The target is a DUF5017 domain-containing protein from Sphingobacteriaceae. Its site is made largely of loops, with short pieces of strand and helix, and mixes hydrophobic side chains with several arginines.

Target sequence: MNTYFKYYLMLISVFLFSCEKYQIDDPALEVTADKTTVKAGESVTFKFEGSPQMLSFYSGEFLKDYNYVTNSRALKNCYLSFSSATVAAIRQLNQLSVLVSADFDGKYAIDNIKAATWVDITRRFTLAASTTVTPSTEVDIMDLAVTGKPLYLAFRYITRPQTEFLAANDWNITAVLLKSKFDDAEVTLMDYGSGSNFSVFSYGNKQAGRSLVNTTTIQFKGNATAEIKEEYTEDWGISRAIYINPNDLGKDKATALKLFREAKKESYTYTYSKAGTYTATFVAETNNVYGNKKVVKQIEITVTN

The starting design is a 74-residue minibinder with an acidic N-terminal tail and three helices: MDDDDDEYGYYFDDPEFKKWSKKKLEIRKELKEKFGGDSDNPENYKNPEYRRLYKEYLKAYRKRRKLYKKLKKQ

Folding the sequences together gives this model.
Amino acid sequence: MNTYFKYYLMLISVFLFSCEKYQIDDPALEVTADKTTVKAGESVTFKFEGSPQMLSFYSGEFLKDYNYVTNSRALKNCYLSFSSATVAAIRQLNQLSVLVSADFDGKYAIDNIKAATWVDITRRFTLAASTTVTPSTEVDIMDLAVTGKPLYLAFRYITRPQTEFLAANDWNITAVLLKSKFDDAEVTLMDYGSGSNFSVFSYGNKQAGRSLVNTTTIQFKGNATAEIKEEYTEDWGISRAIYINPNDLGKDKATALKLFREAKKESYTYTYSKAGTYTATFVAETNNVYGNKKVVKQIEITVTN
Amino acid sequence: MDDDDDEYGYYFDDPEFKKWSKKKLEIRKELKEKFGGDSDNPENYKNPEYRRLYKEYLKAYRKRRKLYKKLKKQ
């Protein structure tokens, strides 16, 4: 009996040893900063002890904040602004409209544009009354957003028969900007983008290229020649899809300092451009067949003017 | 480019110029209020009331414009 008990104890000991070999240790990481108070525009250098498989960095700045990796920021608003000017003081009335669609299918053709629902928001803005460049004011258009659908912004320029309704005026639209405001930051949702964010589509147009988008301006013109200036025409300056999910900006994202199979990371230098207090966060990760282990290290950085 | 006249310009203290400047802008406001922007119905220019108001606008515009040219020379 005692002999068999000895062998049972040895067997149990062997099994306990085997179980310990398959455990994963937490990644070892220590982080130090060369300074924790810096002026805006000066660098902070972080030094690392340990060799995790992956290392990620959150500066603590807007959209780079570890506190928002599990919580999303929701959009509260969407402000549209632009400037307008005419090339003459007084010509044909009521040529320009500002329109928004949440149901345009994104196929830039006459039939698709006409099939969409366009909400007229022209009265929310100040438009040009002269050759003087006129700011539109800043107008919140979040009321037009539809969950899960993009918005499309359009400037519609029409020309009525120019004998009865006066000569067409040329219209120039500049500085188109959509932004969302937060207590501590602003996010640009769309801007003019050197014209890459807009396209012009024309109806009843006998003069090719009379309205266009260039690097600064959406330009609208009516027909100039005597034979066709009496035609009714429309020109549509339409934006790309604008994604403004009313309740979600997405989660904040890290900077990858070390990916799997990259060399050990010894240090990292970062520059804060704005005064404030930031929580710099470093996330070390190690993965194997038994699981994922994570260590979070945080250093508070004070940035002065 | 056309001259330096401005849709909202009250350039002169002349009572007749002010009268027609004001009348022109009142009719423009009425056109916007009754017919909206052009996006609501781009065929509004065929509506008889729209055309009537537009003719009254043109009358006020031409009277103001004539006075502007006269007074600018002084």
């Amino acid at each position: 009996m005692n002999t068999y008990f000895k062998y049972y104890l040895m067997l149990i000991s062997v099994f306990l040893f085997s179980c310990e070999k398959y455990q994963i240790d937490d990644p070892a990481l220590e982080v130090t900063a060369d300074k924790t108070t810096v002026k805006a525009g000066e660098s902070v250098t972080f030094k690392f002890e340990g060799s995790p498989q992956m290392l990620s960095f959150y500066s603590g700045e807007f959209l780079k904040d570890y506190n928002y990796v599990t919580n999303s920021r929701a959009l509260k608003n969407c402000y549209l602004s632009f400037s307008s000017a005419t090339v003459a003081a007084i010509r044909q009335l009521n040529q320009l409209s500002v329109l928004v669609s949440a149901d345009f299918d994104g196929k830039y053709a006459i039939d698709n544009i006409k099939a969409a629902t366009w909400v007229d928001i022209t009265r929310r803005f100040t438009l040009a009354a002269s050759t003087t460049v006129t700011p539109s004011t800043e107008v919140d258009i979040m009321d037009l957003a539809v969950t899960g659908k993009p918005l499309y912004l359009a400037f519609r320029y029409i020309t009525r028969p120019q004998t009865e309704f006066l000569a067409a005026n040329d219209w120039n639209i500049t500085a188109v900007l959509l932004k969302s405001k937060f207590d501590d930051a602003e996010v640009t949702l769309m801007d003019y983008g050197s014209g890459s964010n807009f396209s012009v589509f024309s109806y009843g147009n006998k003069q090719a290229g009379r309205s266009l988008v260039n690097t600064t301006t959406i330009q609208f013109k009516g027909n100039a020649t005597a034979e066709i200036k009496e035609e009714y025409t429309e020109d549509w300056g339409i934006s790309r899809a604008i994604y403004i999910n009313p309740n979600d900006l997405g989660k904040d994202k890290a900077t990858a300092l070390k990916l799997f199979r990259e060399a050990k990371k010894e240090s990292y230098t970062y520059t804060y451009s704005k005064a404030g207090t930031y929580t710099a966060t470093f996330v070390a990760e190690t993965n194997n067949v038994y699981g994922n282990k994570k260590v979070v290290k945080q250093i508070e950085i004070t940035v002065t003017n | 480019m056309d001259d330096d006249d401005d849709e909202y310009g009250y350039y002169f203290d002349d009572p007749e110029f002010k009268k027609w400047s004001k009348k022109k802008l009142e009719i423009r406001k009425e056109l916007k209020e009754k017919f909206g922007g052009d996006s609501d119905n781009p065929e509004n220019y065929k509506n008889p009331e729209y055309r009537r108001l537009y003719k009254e606008y043109l009358k006020a515009y031409r009277k103001r414009r004539k006075l502007y040219k006269k007074l600018k020379k002084q």

Every structure and binding outcome here is computed; nothing has been measured at the bench.

## Mutant 1: positions 51 and 54

The edits are R to K at position 51 and Y to Q at position 54, in the binder's third helix. R51 forms a salt bridge with target E164 and rests on F165. Y54 lies against target L93 and F165 and hydrogen-bonds to their backbone.

Predicted binding is weaker, so the starting design stays. The mutant cannot be placed reliably on the target. Losing the aromatic ring is a plausible cause, but the edits are not separated.

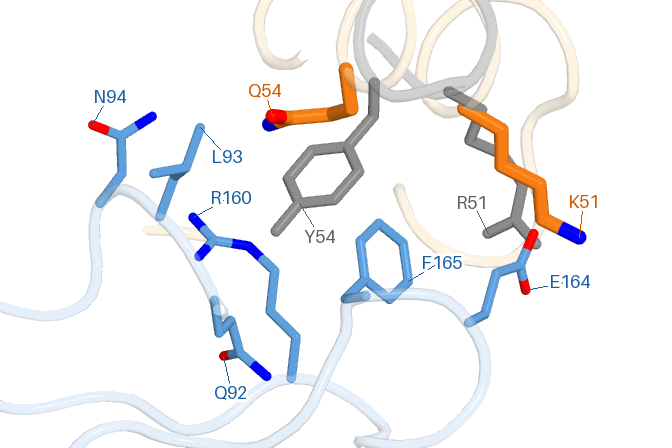
R to K at position 51 and Y to Q at position 54 near target L93, E164 and F165, with old side chains gray, new ones orange and target residues blue. Only one of the repeated predictions is pictured each time, with dashes for its possible hydrogen bonds; the discussion ignores those that don't recur across predictions.

## Mutant 2: positions 28 and 45

Next come R to M at position 28, which touches target L93 from the first helix, and Y to D at position 45, which meets target R160, P161, F165 and Y232 from the second.

Predicted affinity increases, and both edits are carried forward. M28 keeps the contact with target L93, and D45 forms a salt bridge with target R160. A nonpolar chain beside leucine and an acid beside arginine could each help. The binder also shifts: its D40 gains a hydrogen bond to target S97, its Y57 bonds to target R91's backbone, and its Y50 leaves target F165 to bond with N94.

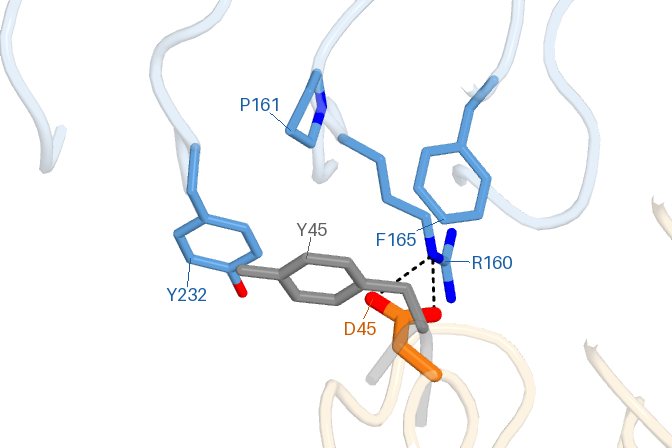
Y to D at position 45, with target R160, P161, F165 and Y232.

## Mutant 3: positions 38, 51 and 61

This mutant combines D to A at position 38, R to E at position 51 and Y to T at position 61. Loop residue D38 has no lasting partner, R51 pairs with target E164, and Y61 leans on target R91 and L166.

Predicted affinity is far lower, and the edits are dropped. No dependable pose emerges. I suspect that E51 repels target E164 and that threonine covers less surface than tyrosine.

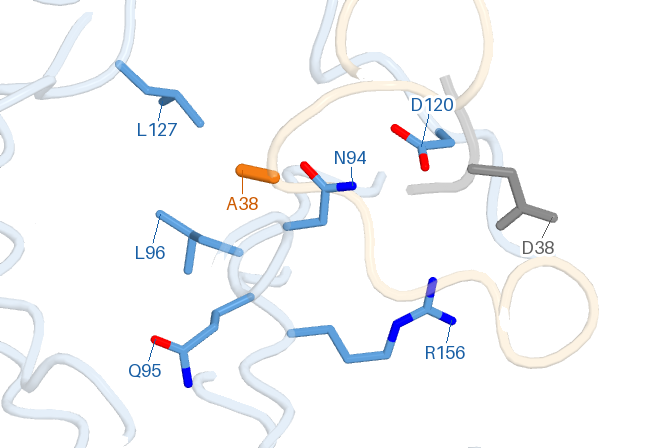
D to A at position 38, laid onto the earlier design's pose, with target N94, L96 and D120.

## Mutant 4: positions 54 and 58

The third helix takes Y to L at position 54 and L to Y at position 58. Y54 holds target L93 and F165, while L58 touches target L166.

The swap is predicted to impair binding severely and is discarded. With the binder's placement uncertain, I can only infer that leucine loses the hydroxyl's hydrogen bonding, and that a tyrosine one turn along cannot stand in.

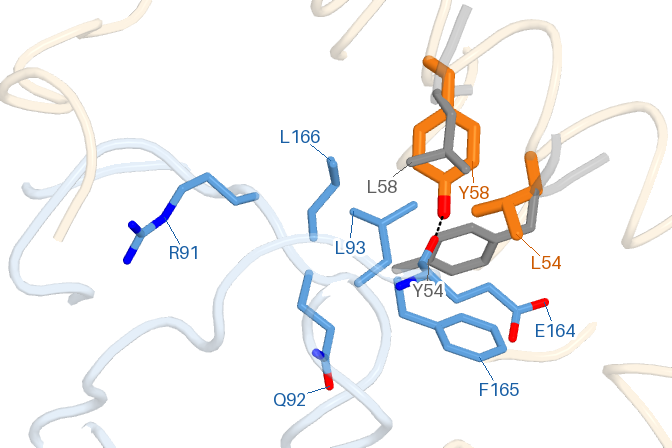
Y to L at position 54 and L to Y at position 58, with target L93, F165 and L166.

## Mutant 5: positions 6 and 39

Here we have D to V at position 6 and S to W at position 39. D6 grazes target A89. S39, in the loop after the first helix, touches target N94 and makes a backbone hydrogen bond with R160.

The mutant scores below the best design so far and is set aside. Its pose is unresolved; tryptophan may be too bulky for this loop, though the tail edit could contribute.

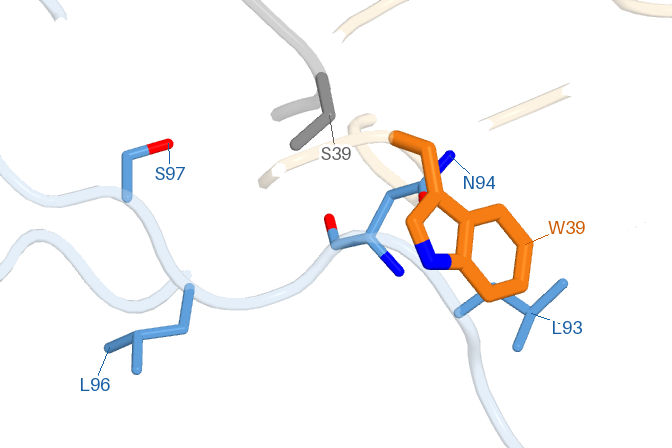
S to W at position 39, laid onto the earlier design's pose, with target L93, N94, L96 and S97.

## Mutant 6: positions 40, 50 and 51

The edits are D to H at position 40, Y to E at position 50 and R to K at position 51. D40 bonds to target S97, pairs with R156 and touches I158. Y50 hydrogen-bonds to target N94 and R160, and R51 pairs with target E164.

Predicted affinity is about the same, and nothing is kept. H40 retains the same partners without the salt bridge, E50 pairs with target R160, and K51 loses steady contact. Binder E33 gains a backbone hydrogen bond with target R123. Since lysine is tolerated here, position 54 looks the likelier cause in mutant 1.

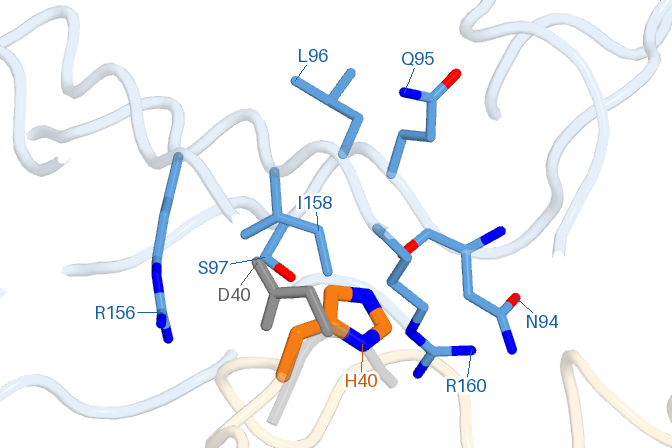
D to H at position 40, with target S97, R156 and I158.

## Mutant 7: positions 9, 40 and 58

Now come G to D at position 9, D to Q at position 40 and L to R at position 58. G9 has no regular partner, D40 engages target S97, R156 and I158, and L58 rests on target L166.

Predicted binding is stronger, making this the best design so far. D9 stays free, and Q40 settles against target N94 and L96. R58 keeps target L166 while also touching E164 and bonding to its backbone. Arginine's long stem can mimic leucine and its tip adds a hydrogen bond, an attractive explanation that this combination cannot prove.

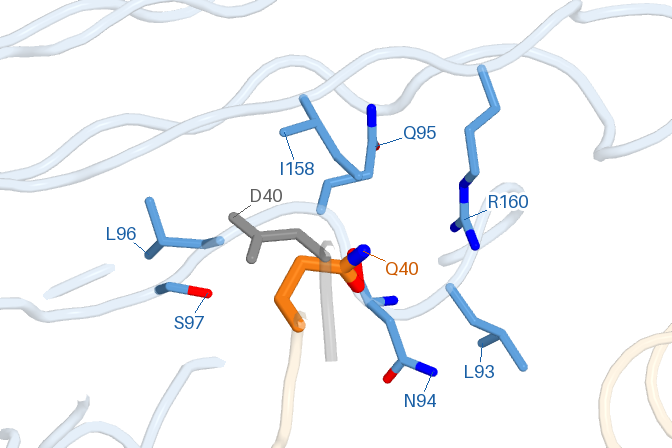
D to Q at position 40, with target N94, L96 and S97.

## Mutant 8: positions 7, 32 and 39

This one carries E to M at position 7, K to E at position 32 and S to L at position 39. Neither E7 nor K32 now holds the target, and S39 only brushes target N94.

Predicted binding is essentially unchanged, so the edits are left behind. L39 sits more fully against target N94, M7 skims target S130, and E32 finds no partner. The added contact seems worth little.

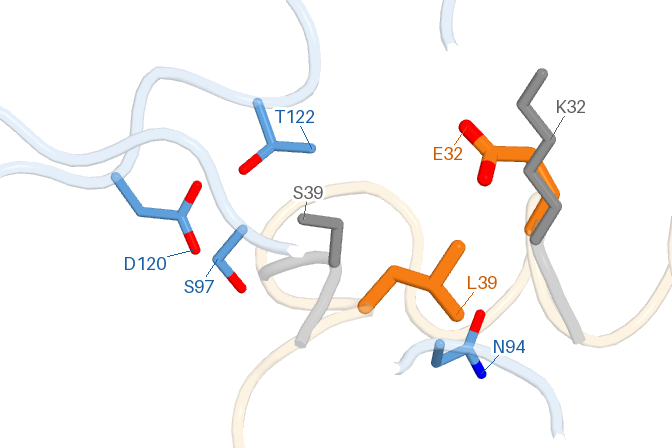
S to L at position 39 and K to E at position 32, with target N94, D120 and T122.

## Mutant 9: positions 32 and 40

K to E at position 32 returns with Q to N at position 40. K32 is unengaged, and Q40 lies on target N94 and L96.

The mutant scores about level with the best design so far, which stays. E32 forms a salt bridge and backbone hydrogen bond with target R123, and N40 hydrogen-bonds to target L96, S97 and R156. Binder D45, however, leaves target F165. That loss, or the cost of stripping water from polar groups, may offset the gains.

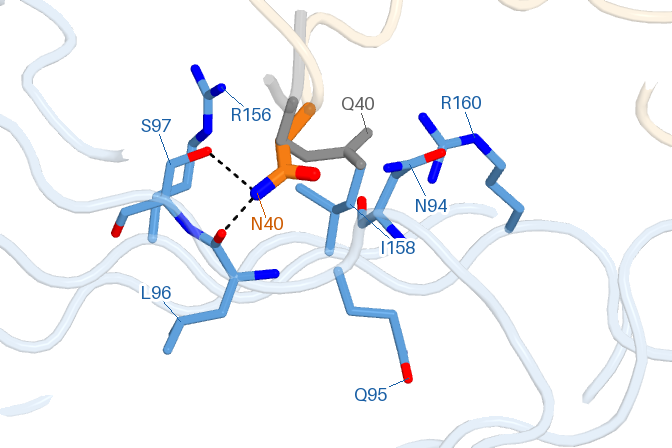
Q to N at position 40, with target N94, L96, S97 and R156.

## Mutant 10: positions 2, 8 and 54

The edits are D to I at position 2, Y to H at position 8 and Y to I at position 54. D2 is free, Y8 touches target A89, and Y54 still grips target L93 and F165.

Predicted affinity decreases, and the edits are dropped. I54 keeps only its packing against target F165, I2 and H8 hold nothing, and binder D45 slips off target F165. Every replacement of Y54 has accompanied a decline, suggesting that its ring and hydroxyl matter, although it never changes alone.

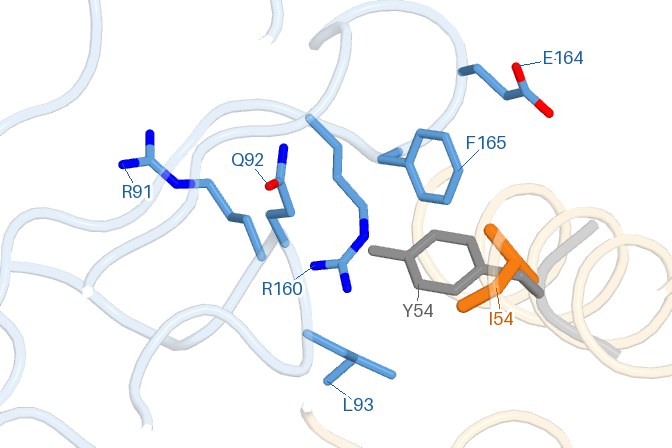
Y to I at position 54, with target L93 and F165.

## Mutant 11: positions 6, 32 and 40

D to K at position 6 joins K to E at position 32 and Q to N at position 40. Of the old residues, only Q40 has steady partners, target N94 and L96.

Predicted affinity holds roughly level, and the mutant is not kept. K6 stays free, E32 pairs with target R123, and N40 hydrogen-bonds to target Q95, S97 and R156. Again, new polar bonds may merely replace bonds to water.

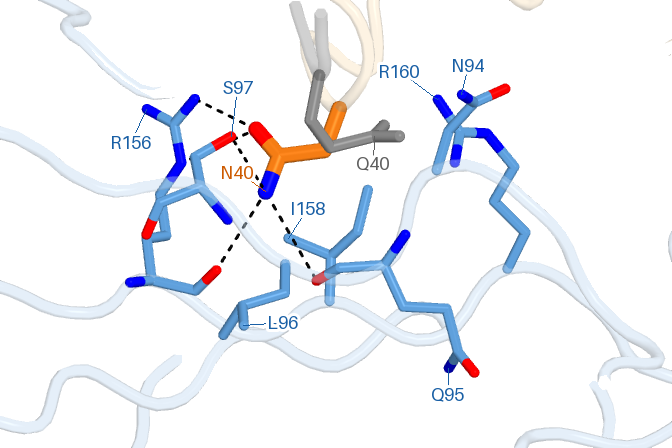
Q to N at position 40, with target Q95, S97, R156 and I158.

## Mutant 12: positions 8, 39 and 40

Here the edits are Y to S at position 8, S to L at position 39 and Q to N at position 40. Y8 rests on target A89, S39 grazes target N94, and Q40 meets target N94 and L96.

Predicted binding hardly moves, leaving the best design so far in place. S8 lets go, L39 lies against target N94, and N40 bonds to target S97 and the L96 backbone. The tail contact looks dispensable, unless the loop compensates.

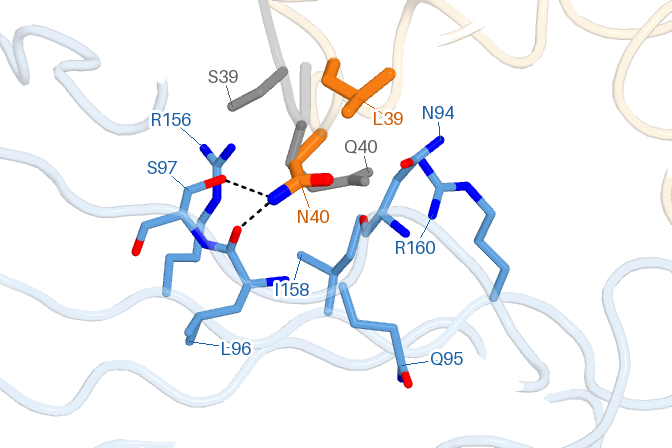
Q to N at position 40 and S to L at position 39, with target N94, L96 and S97.

## Mutant 13: positions 32, 37 and 39

This mutant has K to E at position 32, G to E at position 37 and S to L at position 39. K32 lacks a partner, while G37 and S39 lightly touch target R123 and N94, respectively.

The combination is predicted to improve binding and is carried forward. E32 and E37 both skim target R123, E37 also brushes target D120, and L39 rests on target N94. Mutant 8 shares the edits at 32 and 39, which points toward E37, though that mutant also alters position 7. Extra negative charge near target R123 may help, but such faint contacts explain little.

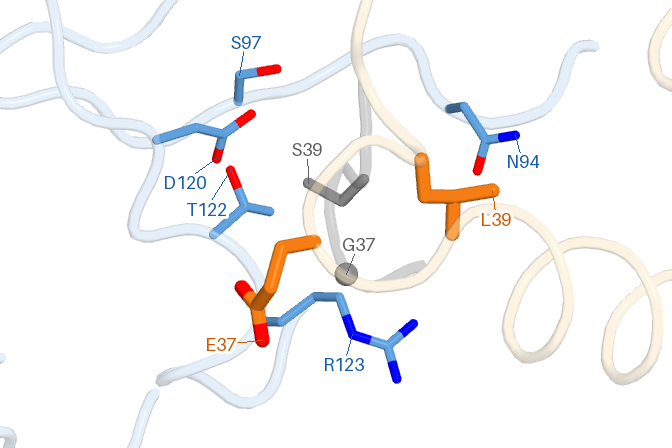
S to L at position 39 and G to E at position 37, with target N94, D120 and R123.

## Mutant 14: positions 27 and 44

The edits are I to A at position 27, in the first helix, and N to L at position 44, in the second. Neither old residue contacts the target consistently.

Predicted affinity is higher, and both are kept. The new residues also lack steady contacts, so the effect is probably indirect, perhaps because alanine and leucine favor helices. Elsewhere, binder E32 gains a salt bridge with target R123, and binder Q40 trades target N94 for packing against D120 and a hydrogen bond to S97. Binder Y50 loses its bond to target N94.

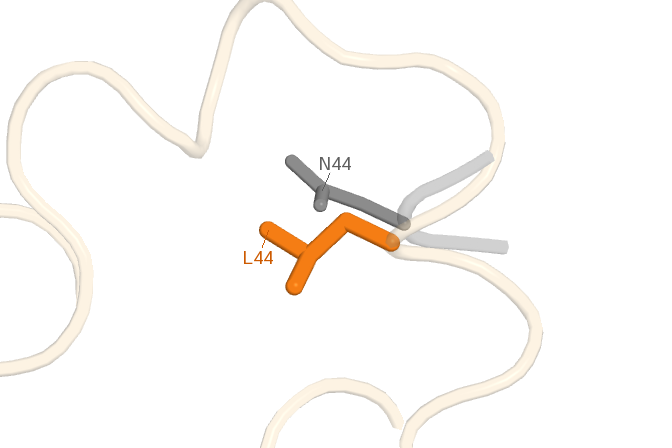
N to L at position 44, with no target residue near enough to draw.

## Mutant 15: positions 31, 57 and 62

This mutant makes L to I at position 31, Y to F at position 57 and R to E at position 62. L31 grazes target L93. Y57 bonds to target R91's backbone and lies on L93 and L166; R62 bonds to target T163's backbone and touches L166.

Predicted binding is much weaker, and the edits are rejected. I31 still grazes target L93, and F57 keeps the packing but loses the hydrogen bond. E62 loses its bond too and scarcely reaches target L166. Binder Q40 gains packing against target S97. The missing backbone bonds are a likely cause, possibly compounded by placing an acid near target E164.

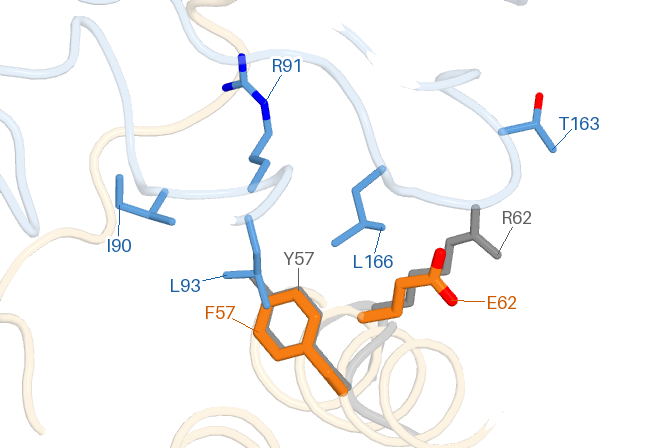
Y to F at position 57 and R to E at position 62, with target R91, L93, T163 and L166.

## What this target wants

The best design overall is mutant 14, with predicted binding far stronger than at the start: MDDDDDEYDYYFDDPEFKKWSKKKLEAMKELEEKFGEDLQNPELDKNPEYRRLYKEYRKAYRKRRKLYKKLKKQ

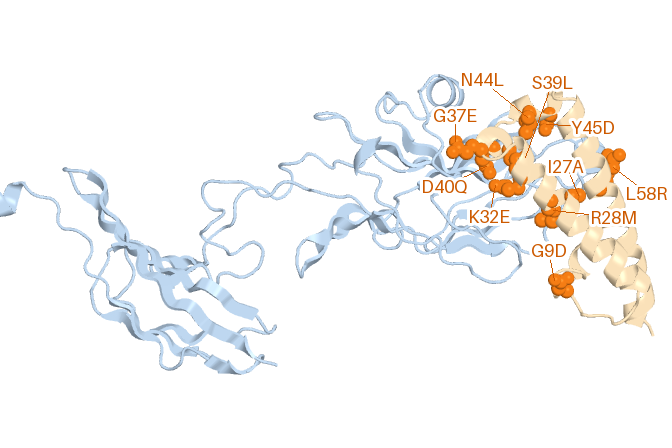
The whole final complex, with the target pale blue, the binder pale orange and side chains that differ from the start as orange spheres.

The predictions favor a helix that covers target L93, F165 and L166 while hydrogen-bonding to the surrounding backbone. On the binder, that means tyrosines at 54 and 57 and arginines at 58 and 62, with Y61 adding packing and R51 pairing with target E164.

Around this core, they favor a nonpolar M28 against target L93, a small acidic D45 beside target F165, and acids at 32 and 37 near target R123. Binder position 40 accepts several polar side chains, with glutamine retained, and helix-friendly residues suit 27 and 44. Since the edits come in groups, these individual preferences remain inferences.

The predictions argue against replacing binder Y54, removing the hydrogen-bond donors at 57 and 62, putting acids at 51 or 62, shrinking Y61, or placing tryptophan at 39, where leucine fits. Extra polar contacts at the rim do not by themselves ensure higher predicted affinity.